# Fitting a minibinder to the strands of a Rieske protein

An exposed beta strand poses two chemical problems at once. Its backbone needs precisely aligned hydrogen bond partners, while its side chains, greasy or charged, need compatible neighbors. The target here, a Rieske 2Fe-2S domain-containing protein from Nostoc, presents such strands to a 65-residue minibinder.

Target sequence: MPDRSVDYLIIQDGPQIAEYAISIICTHLGCTVEWDLEKNQFICPCYGSQYDSQGRVVRGPAKRSLPLITVVVKQNEIHLVDRKPAVDPR

Starting binder: QSLDELYREIVAAAKRKGRNSPIYKLYLEYSSRRRREAEAEARRSGEPPTYRITPAELKAFVAQQ

The two are predicted to dock like this:
Amino acid sequence: MPDRSVDYLIIQDGPQIAEYAISIICTHLGCTVEWDLEKNQFICPCYGSQYDSQGRVVRGPAKRSLPLITVVVKQNEIHLVDRKPAVDPR
Amino acid sequence: QSLDELYREIVAAAKRKGRNSPIYKLYLEYSSRRRREAEAEARRSGEPPTYRITPAELKAFVAQQ
């Protein structure tokens, strides 16, 4: 069966893969947010919370930005580490 | 194929499709079992849960977009 857990990996316009990824779990009640290409925003379908392209909350009812997870490239693999970056790059 | 080469191909392909924004979004799918296994290993090791993605898996995820 296909799995239902989904995270975003942001590939920056730059020479390297981003050192972080953005969790798509809404900080209000835990619904999965969706990316809206036209608005360039994450939008939660449950109660309408909105986040900018870096996951910063811009409209409630959510009160916190989307969590970040750490991305490390090593051994020719991408490692998604379930730990906040030491410094929030946003 | 190296991860660096694959990354550059992914970025180039997105630009050829007319994307002017530097930001690309990829969905990563993990099984509930794989997630639980990573969390269990993390509890045993004392390190944060870690999910590894190979170049082949990344290429497959991108192709499914």
């Amino acid at each position: 069966m296909p799995d239902r857990s989904v995270d975003y990996l942001i590939i920056q316009d730059g020479p390297q893969i981003a050192e972080y990824a953005i969790s798509i779990i809404c900080t209000h009640l835990g619904c999965t947010v969706e990316w809206d290409l036209e608005k360039n925003q994450f939008i939660c379908p449950c109660y309408g919370s909105q986040y900018d392209s870096q996951g910063r909350v811009v409209r409630g009812p959510a009160k916190r930005s989307l969590p970040l997870i750490t991305v490390v490239v090593k051994q020719n693999e991408i490692h998604l580490v379930d730990r906040k970056p030491a410094v929030d790059p946003r | 194929q190296s991860l660096d080469e694959l990354y550059r191909e992914i970025v180039a392909a997105a630009k050829r499709k007319g994307r002017n924004s530097p930001i690309y979004k990829l969905y990563l799918e993990y099984s509930s079992r794989r997630r639980r296994e990573a969390e269990a290993e993390a509890r045993r090791s004392g390190e944060p849960p870690t999910y590894r993605i190979t170049p082949a898996e990344l290429k497959a995820f991108v192709a499914q977009q």

All structures and binding outcomes below are computer predictions, not measurements.

The binder's first strand runs alongside target residues S5 to I11, its second pairs with target I78 to L80, and helices flank them. Each trial alters the parent sequence, meaning the best design so far. Substituted positions always belong to the binder.

## Trial 1: Positions 7 and 28

The substitutions are Y to F at position 7 and L to F at position 28. In the first helix, Y7 hydrogen bonds to the target backbone at Q12, G14 and Q16; in the first strand, L28 touches target L80.

The variant scores level with the parent sequence and is set aside. F7 loses those bonds but packs against target I11, P15, I17 and I78, while F28 pairs with the backbone of target D7. Gains and losses may cancel.

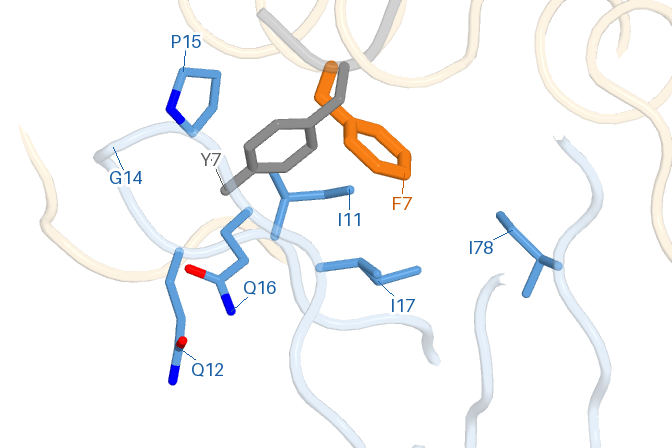
Y to F at position 7 near target I11, P15 and I17, with the old side chain gray, the new one orange and target residues blue. Throughout, dashed lines are the polar contacts of just the one model drawn; a bond that most other predictions lack is treated as absent in the text.

## Trial 2: Positions 11 and 25

Next come V to L at position 11, which grazes target I11 and Q12, and K to L at position 25, which lies against target Y8 and W35.

Predicted performance holds steady, so the parent sequence stays. L11 rests on target Q12 and L25 adds target F42, suggesting that this aromatic patch does not require a positive charge.

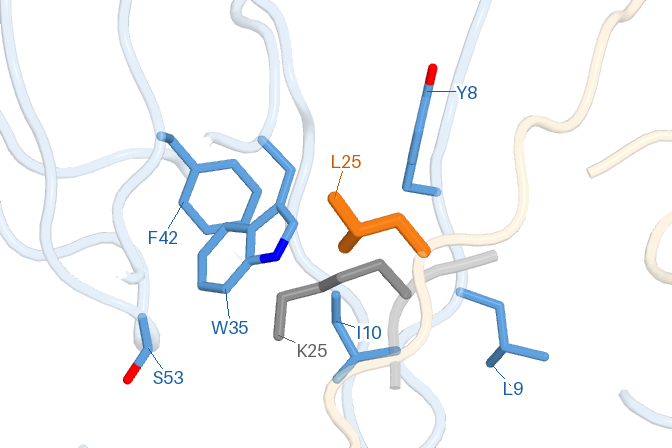
K to L at position 25, beside target Y8, W35 and F42.

## Trial 3: Positions 35 and 53

R to A at position 35 removes a second-helix side chain that hydrogen bonds to target S5. I to V at position 53 shortens a second-strand residue touching target I78 and L80.

The pair scores far below the parent sequence, with no reliable bound structure. Either the lost polar group or the reduced packing could be responsible.

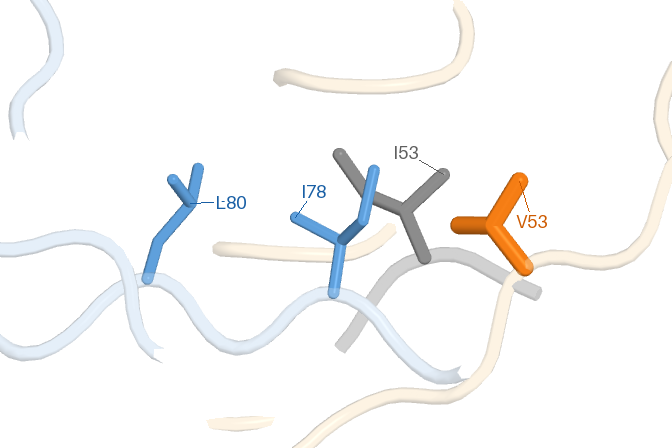
I to V at position 53, with target I78 and L80.

## Trial 4: Positions 24, 27, 30 and 58

The first strand takes Y to F at position 24, Y to H at position 27 and Y to I at position 30, where the tyrosines touch target I11, V6 and L80, respectively. L to P at position 58 alters a third-helix residue skimming target L9 and I78.

This variant underperforms badly in silico and cannot be placed with confidence. Proline may disrupt the helix, though the strand substitutions could also contribute.

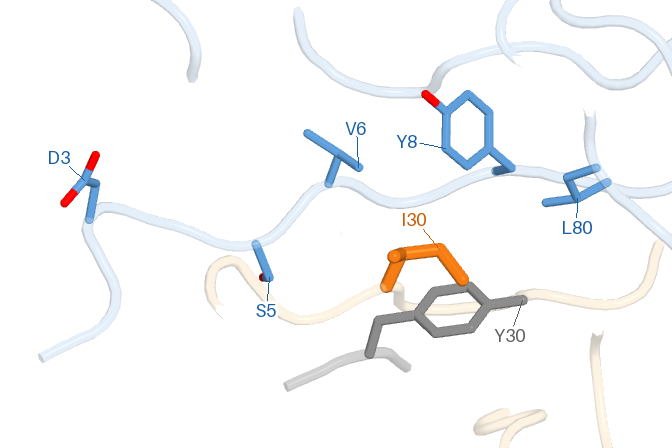
Y to I at position 30, near target S5 and L80.

## Trial 5: Positions 10, 22, 35 and 51

This trial combines I to V at position 10, P to Y at position 22, R to Q at position 35 and Y to W at position 51. The old residues contact target I11, D13, S5 and L80, in that order.

The result falls far below the parent sequence, and its binding geometry is uncertain. Tryptophan might crowd the second strand, but no substitution is tested alone.

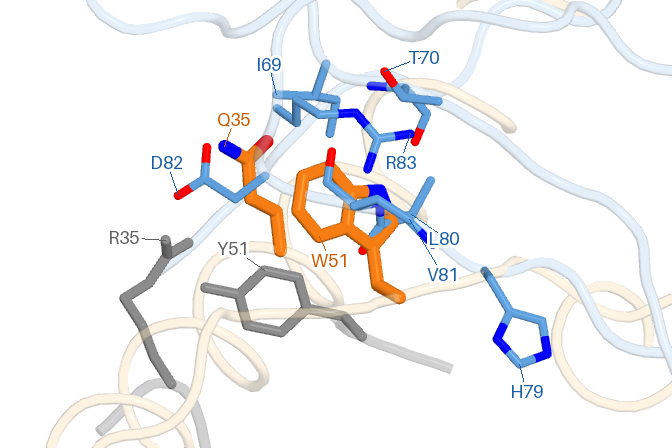
Y to W at position 51 and R to Q at position 35, overlaid on the parent structure with target H79, L80 and V81.

## Trial 6: Positions 26, 52, 53 and 54

L to W at position 26 enlarges a residue touching target L9. It comes with R to M at position 52, I to W at position 53 and T to R at position 54, a stretch that contacts target E77 through L80 and forms a salt bridge with E77.

The design scores far below the parent sequence. No dependable complex emerges, perhaps because two tryptophans are too bulky for these strand positions.

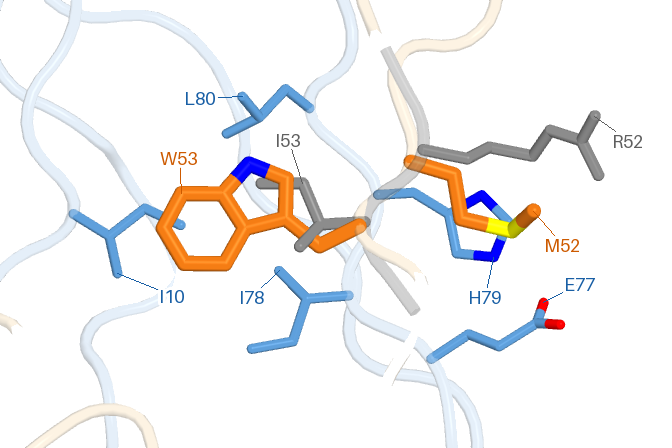
I to W at position 53 and R to M at position 52, along target E77 to L80.

## Trial 7: Positions 7, 15, 55 and 58

Y to V at position 7 and K to H at position 15 replace residues bonded to the target loop around D13. P to Q at position 55 and L to V at position 58 alter the third helix, near target N76 and I78.

It is roughly a tie in silico, and nothing carries forward. V7 packs against target P15, Q16 and I17, and Q55 hydrogen bonds to target N76. H15 loses the salt bridge to target D13, which seems dispensable in this combination.

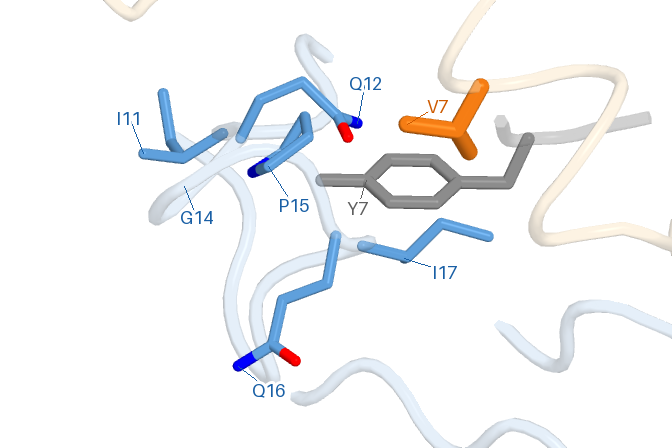
Y to V at position 7, beside target P15, Q16 and I17.

## Trial 8: Positions 15 and 28

K to R at position 15 preserves the charge facing target D13, while L to Y at position 28 replaces a contact with target L80.

The variant scores about even, leaving the parent sequence in place. R15 keeps the salt bridge, and Y28 only brushes target S5 and V6, so its ring apparently adds little.

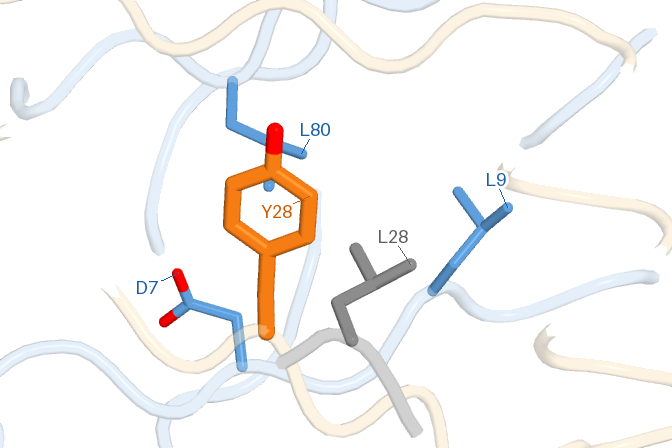
L to Y at position 28, with target D7, L9 and L80.

## Trial 9: Positions 11, 26, 32 and 50

The substitutions are V to I at position 11, L to K at position 26, S to D at position 32 and T to S at position 50. V11 has only glancing contacts, while the others meet target L9, D3 and H79, respectively.

Together they underperform severely in silico, yielding no trustworthy placement. Plausible causes are a charge beside greasy target L9 and repulsion from target D3.

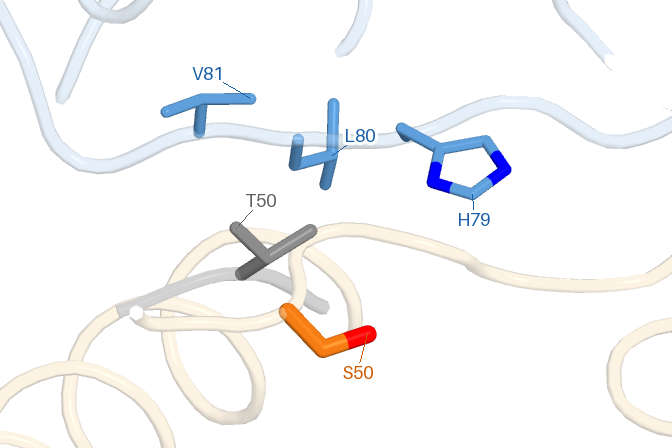
T to S at position 50, overlaid on the parent structure near target H79 and V81.

## Trial 10: Positions 7 and 51

Y to W at position 7 replaces the tyrosine bonded to the target loop. Y to I at position 51 replaces one that meets target L80 through both backbone and side chain.

This pair outperforms the parent sequence in silico and takes its place. W7 packs against target Q12, Q16 and I17 without the hydrogen bonds, and I51 keeps only the backbone bond. These contacts do not explain the gain.

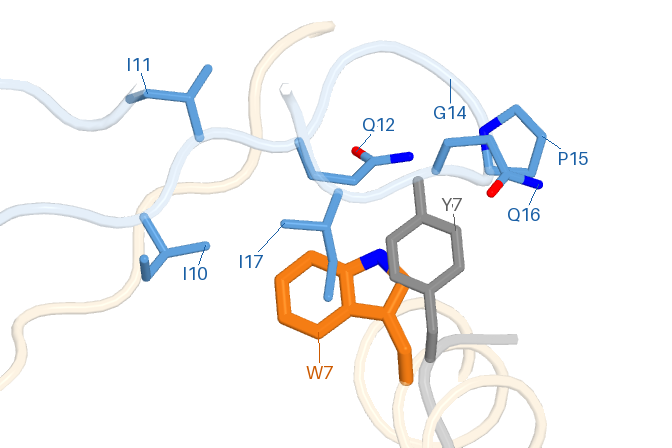
Y to W at position 7, near target Q12, Q16 and I17.

## Trial 11: Positions 22, 49, 51 and 52

P to I at position 22 and P to K at position 49 alter loops near target D13 and D82. I to V at position 51 and R to L at position 52 alter the partners of target L80 and H79.

The variant scores far below the parent sequence, with no convincing bound arrangement. Losing two prolines may loosen the approaches to both strands.

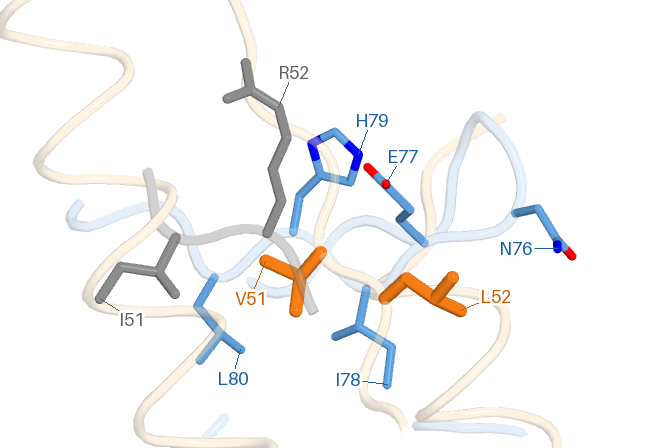
R to L at position 52 and I to V at position 51, overlaid on the parent structure beside target H79 and L80.

## Trial 12: Positions 29, 33, 49 and 52

Here E to Q at position 29 joins R to N at position 33, P to F at position 49 and R to Y at position 52. R33 grazes target D3; the others rest on target V6, D82 and H79, respectively.

The combination underperforms in silico. Y52 adds target E77, but Q29 leaves target V6 and F49 retains only its backbone bond to target D82. Binder R35 also approaches target R4, so repulsion may compound the lost packing.

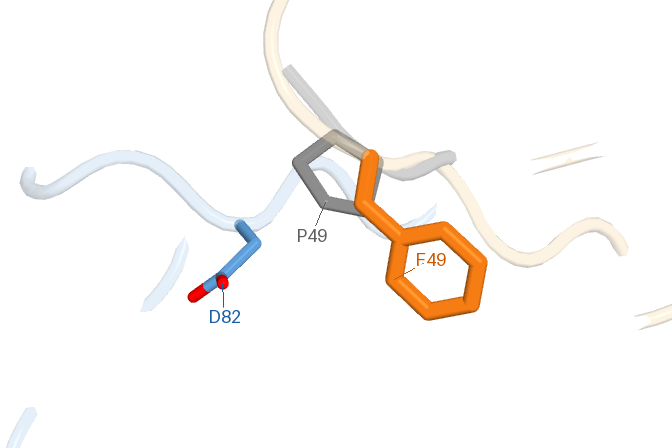
P to F at position 49, beside target D82.

## Trial 13: Positions 7, 26, 27 and 30

W to L at position 7 shrinks the residue on target Q12, Q16 and I17. The first strand takes L to Y at position 26, Y to K at position 27 and Y to F at position 30. Beforehand, L26 and Y30 bond to the target backbone at I10 and S5, and Y27 touches target I24.

Scoring above the parent sequence, this variant replaces it. L7 adds target I11 and P15, Y26 pairs with target L9 and covers I11, K27 meets target V6 and Y8, and F30 reaches target L80. The strand may be better seated, though no single substitution can take the credit.

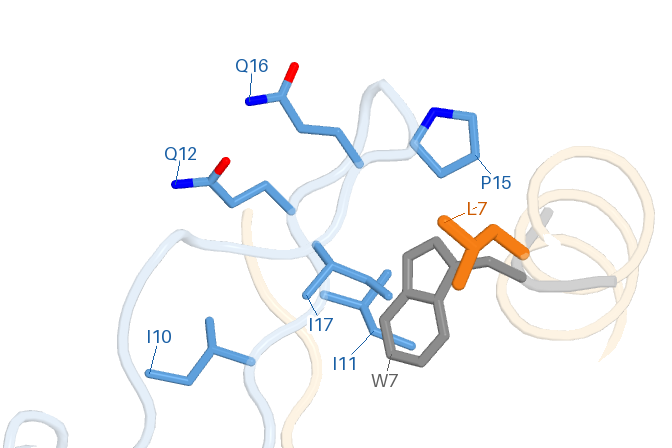
W to L at position 7, among target I11, P15, Q16 and I17.

## Trial 14: Positions 25 and 28

K to I at position 25 replaces a lysine now touching target Y8, W35, F42 and S53. L to M at position 28 replaces a leucine on target L9 and L80.

The pair outperforms in silico, and both substitutions carry forward. Binder I25 gives up a hydrogen bond to target S53 but keeps the packing and adds target I10, while M28 preserves leucine's contacts. Binder K27 gains a salt bridge to target E34. Better hydrophobic fit may contribute, although leucine at position 25 brings no gain in trial 2's setting.

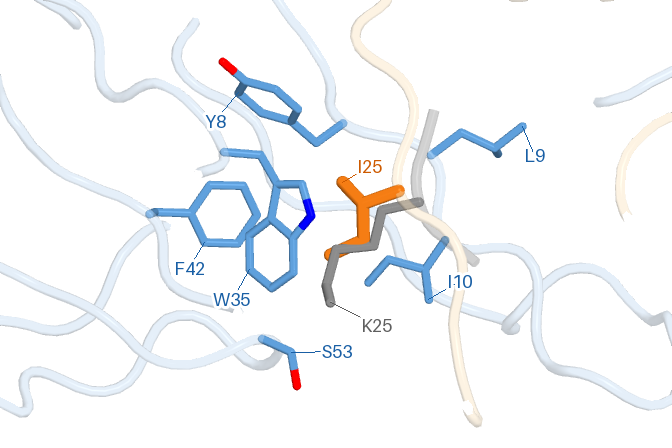
K to I at position 25, among target Y8, I10, W35 and F42.

## Trial 15: Positions 7, 25, 52 and 53

L to P at position 7 and I to V at position 25 alter contacts with the target's P15 loop and aromatic patch. R to E at position 52 and I to K at position 53 change the residues on target H79 and L80.

The design lands far below the parent sequence, with no reliable complex. A helix-breaking proline and a charge at a greasy position are both suspects.

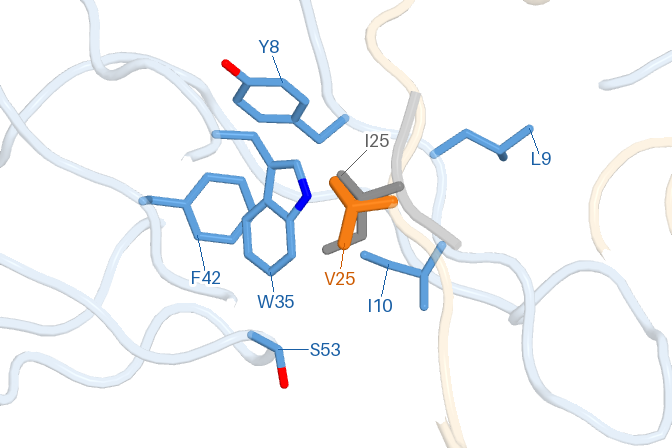
I to V at position 25, near target Y8, W35 and F42.

## Trial 16: Positions 32 and 48

S to V at position 32 changes a neighbor of target D3, and P to V at position 48 changes a loop residue on target V81 and R83.

The variant scores on a par with the parent sequence, which is retained. V32 still touches target D3 and V48 meets target V81 and D82, suggesting an even exchange.

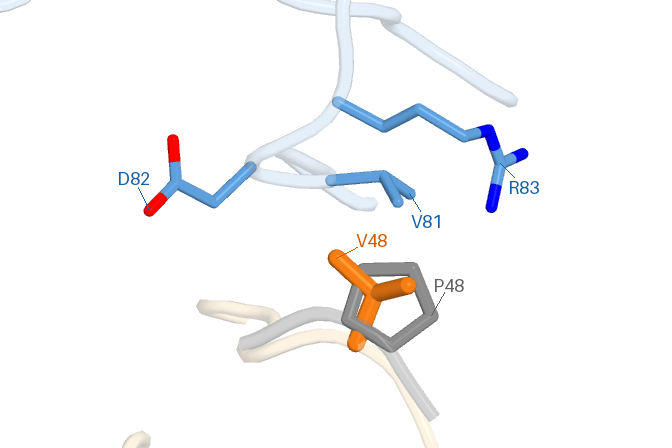
P to V at position 48, beside target V81, D82 and R83.

## What the target asks of a binder

The best design comes from trial 14 and includes the changes retained from trials 10 and 13. It scores far above the start, with a confidently predicted interface.

Final binder: QSLDELLREIVAAAKRKGRNSPIYIYKMEFSSRRRREAEAEARRSGEPPTIRITPAELKAFVAQQ

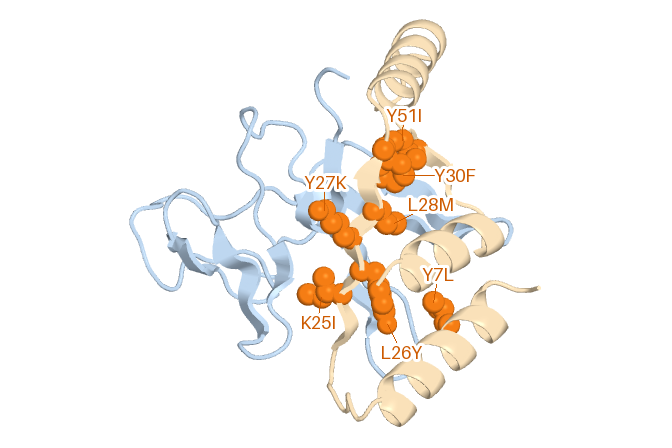
The final complex, with the target pale blue, the binder pale orange and side chains that differ from the start as orange spheres.

The predictions favor backbone pairing along two strands: binder positions 24, 26, 28 and 30 with target I11, L9, D7 and S5, and binder positions 49, 51 and 53 with target D82, L80 and I78.

Around that frame, they favor hydrophobic binder side chains: leucine at 7 against the target loop, isoleucine at 25 on the aromatic patch, and M28, F30 and I53 around target L80. Binder K15, K27, E29 and R35 supply opposite charges for target D13, E34, R4 and D7.

The predictions disfavor combinations that put proline at helical positions 7 or 58, place lysine at 26, or replace binder R35, P49, R52 or I53. Each of those substitutions arrives with others, so its individual cost remains uncertain.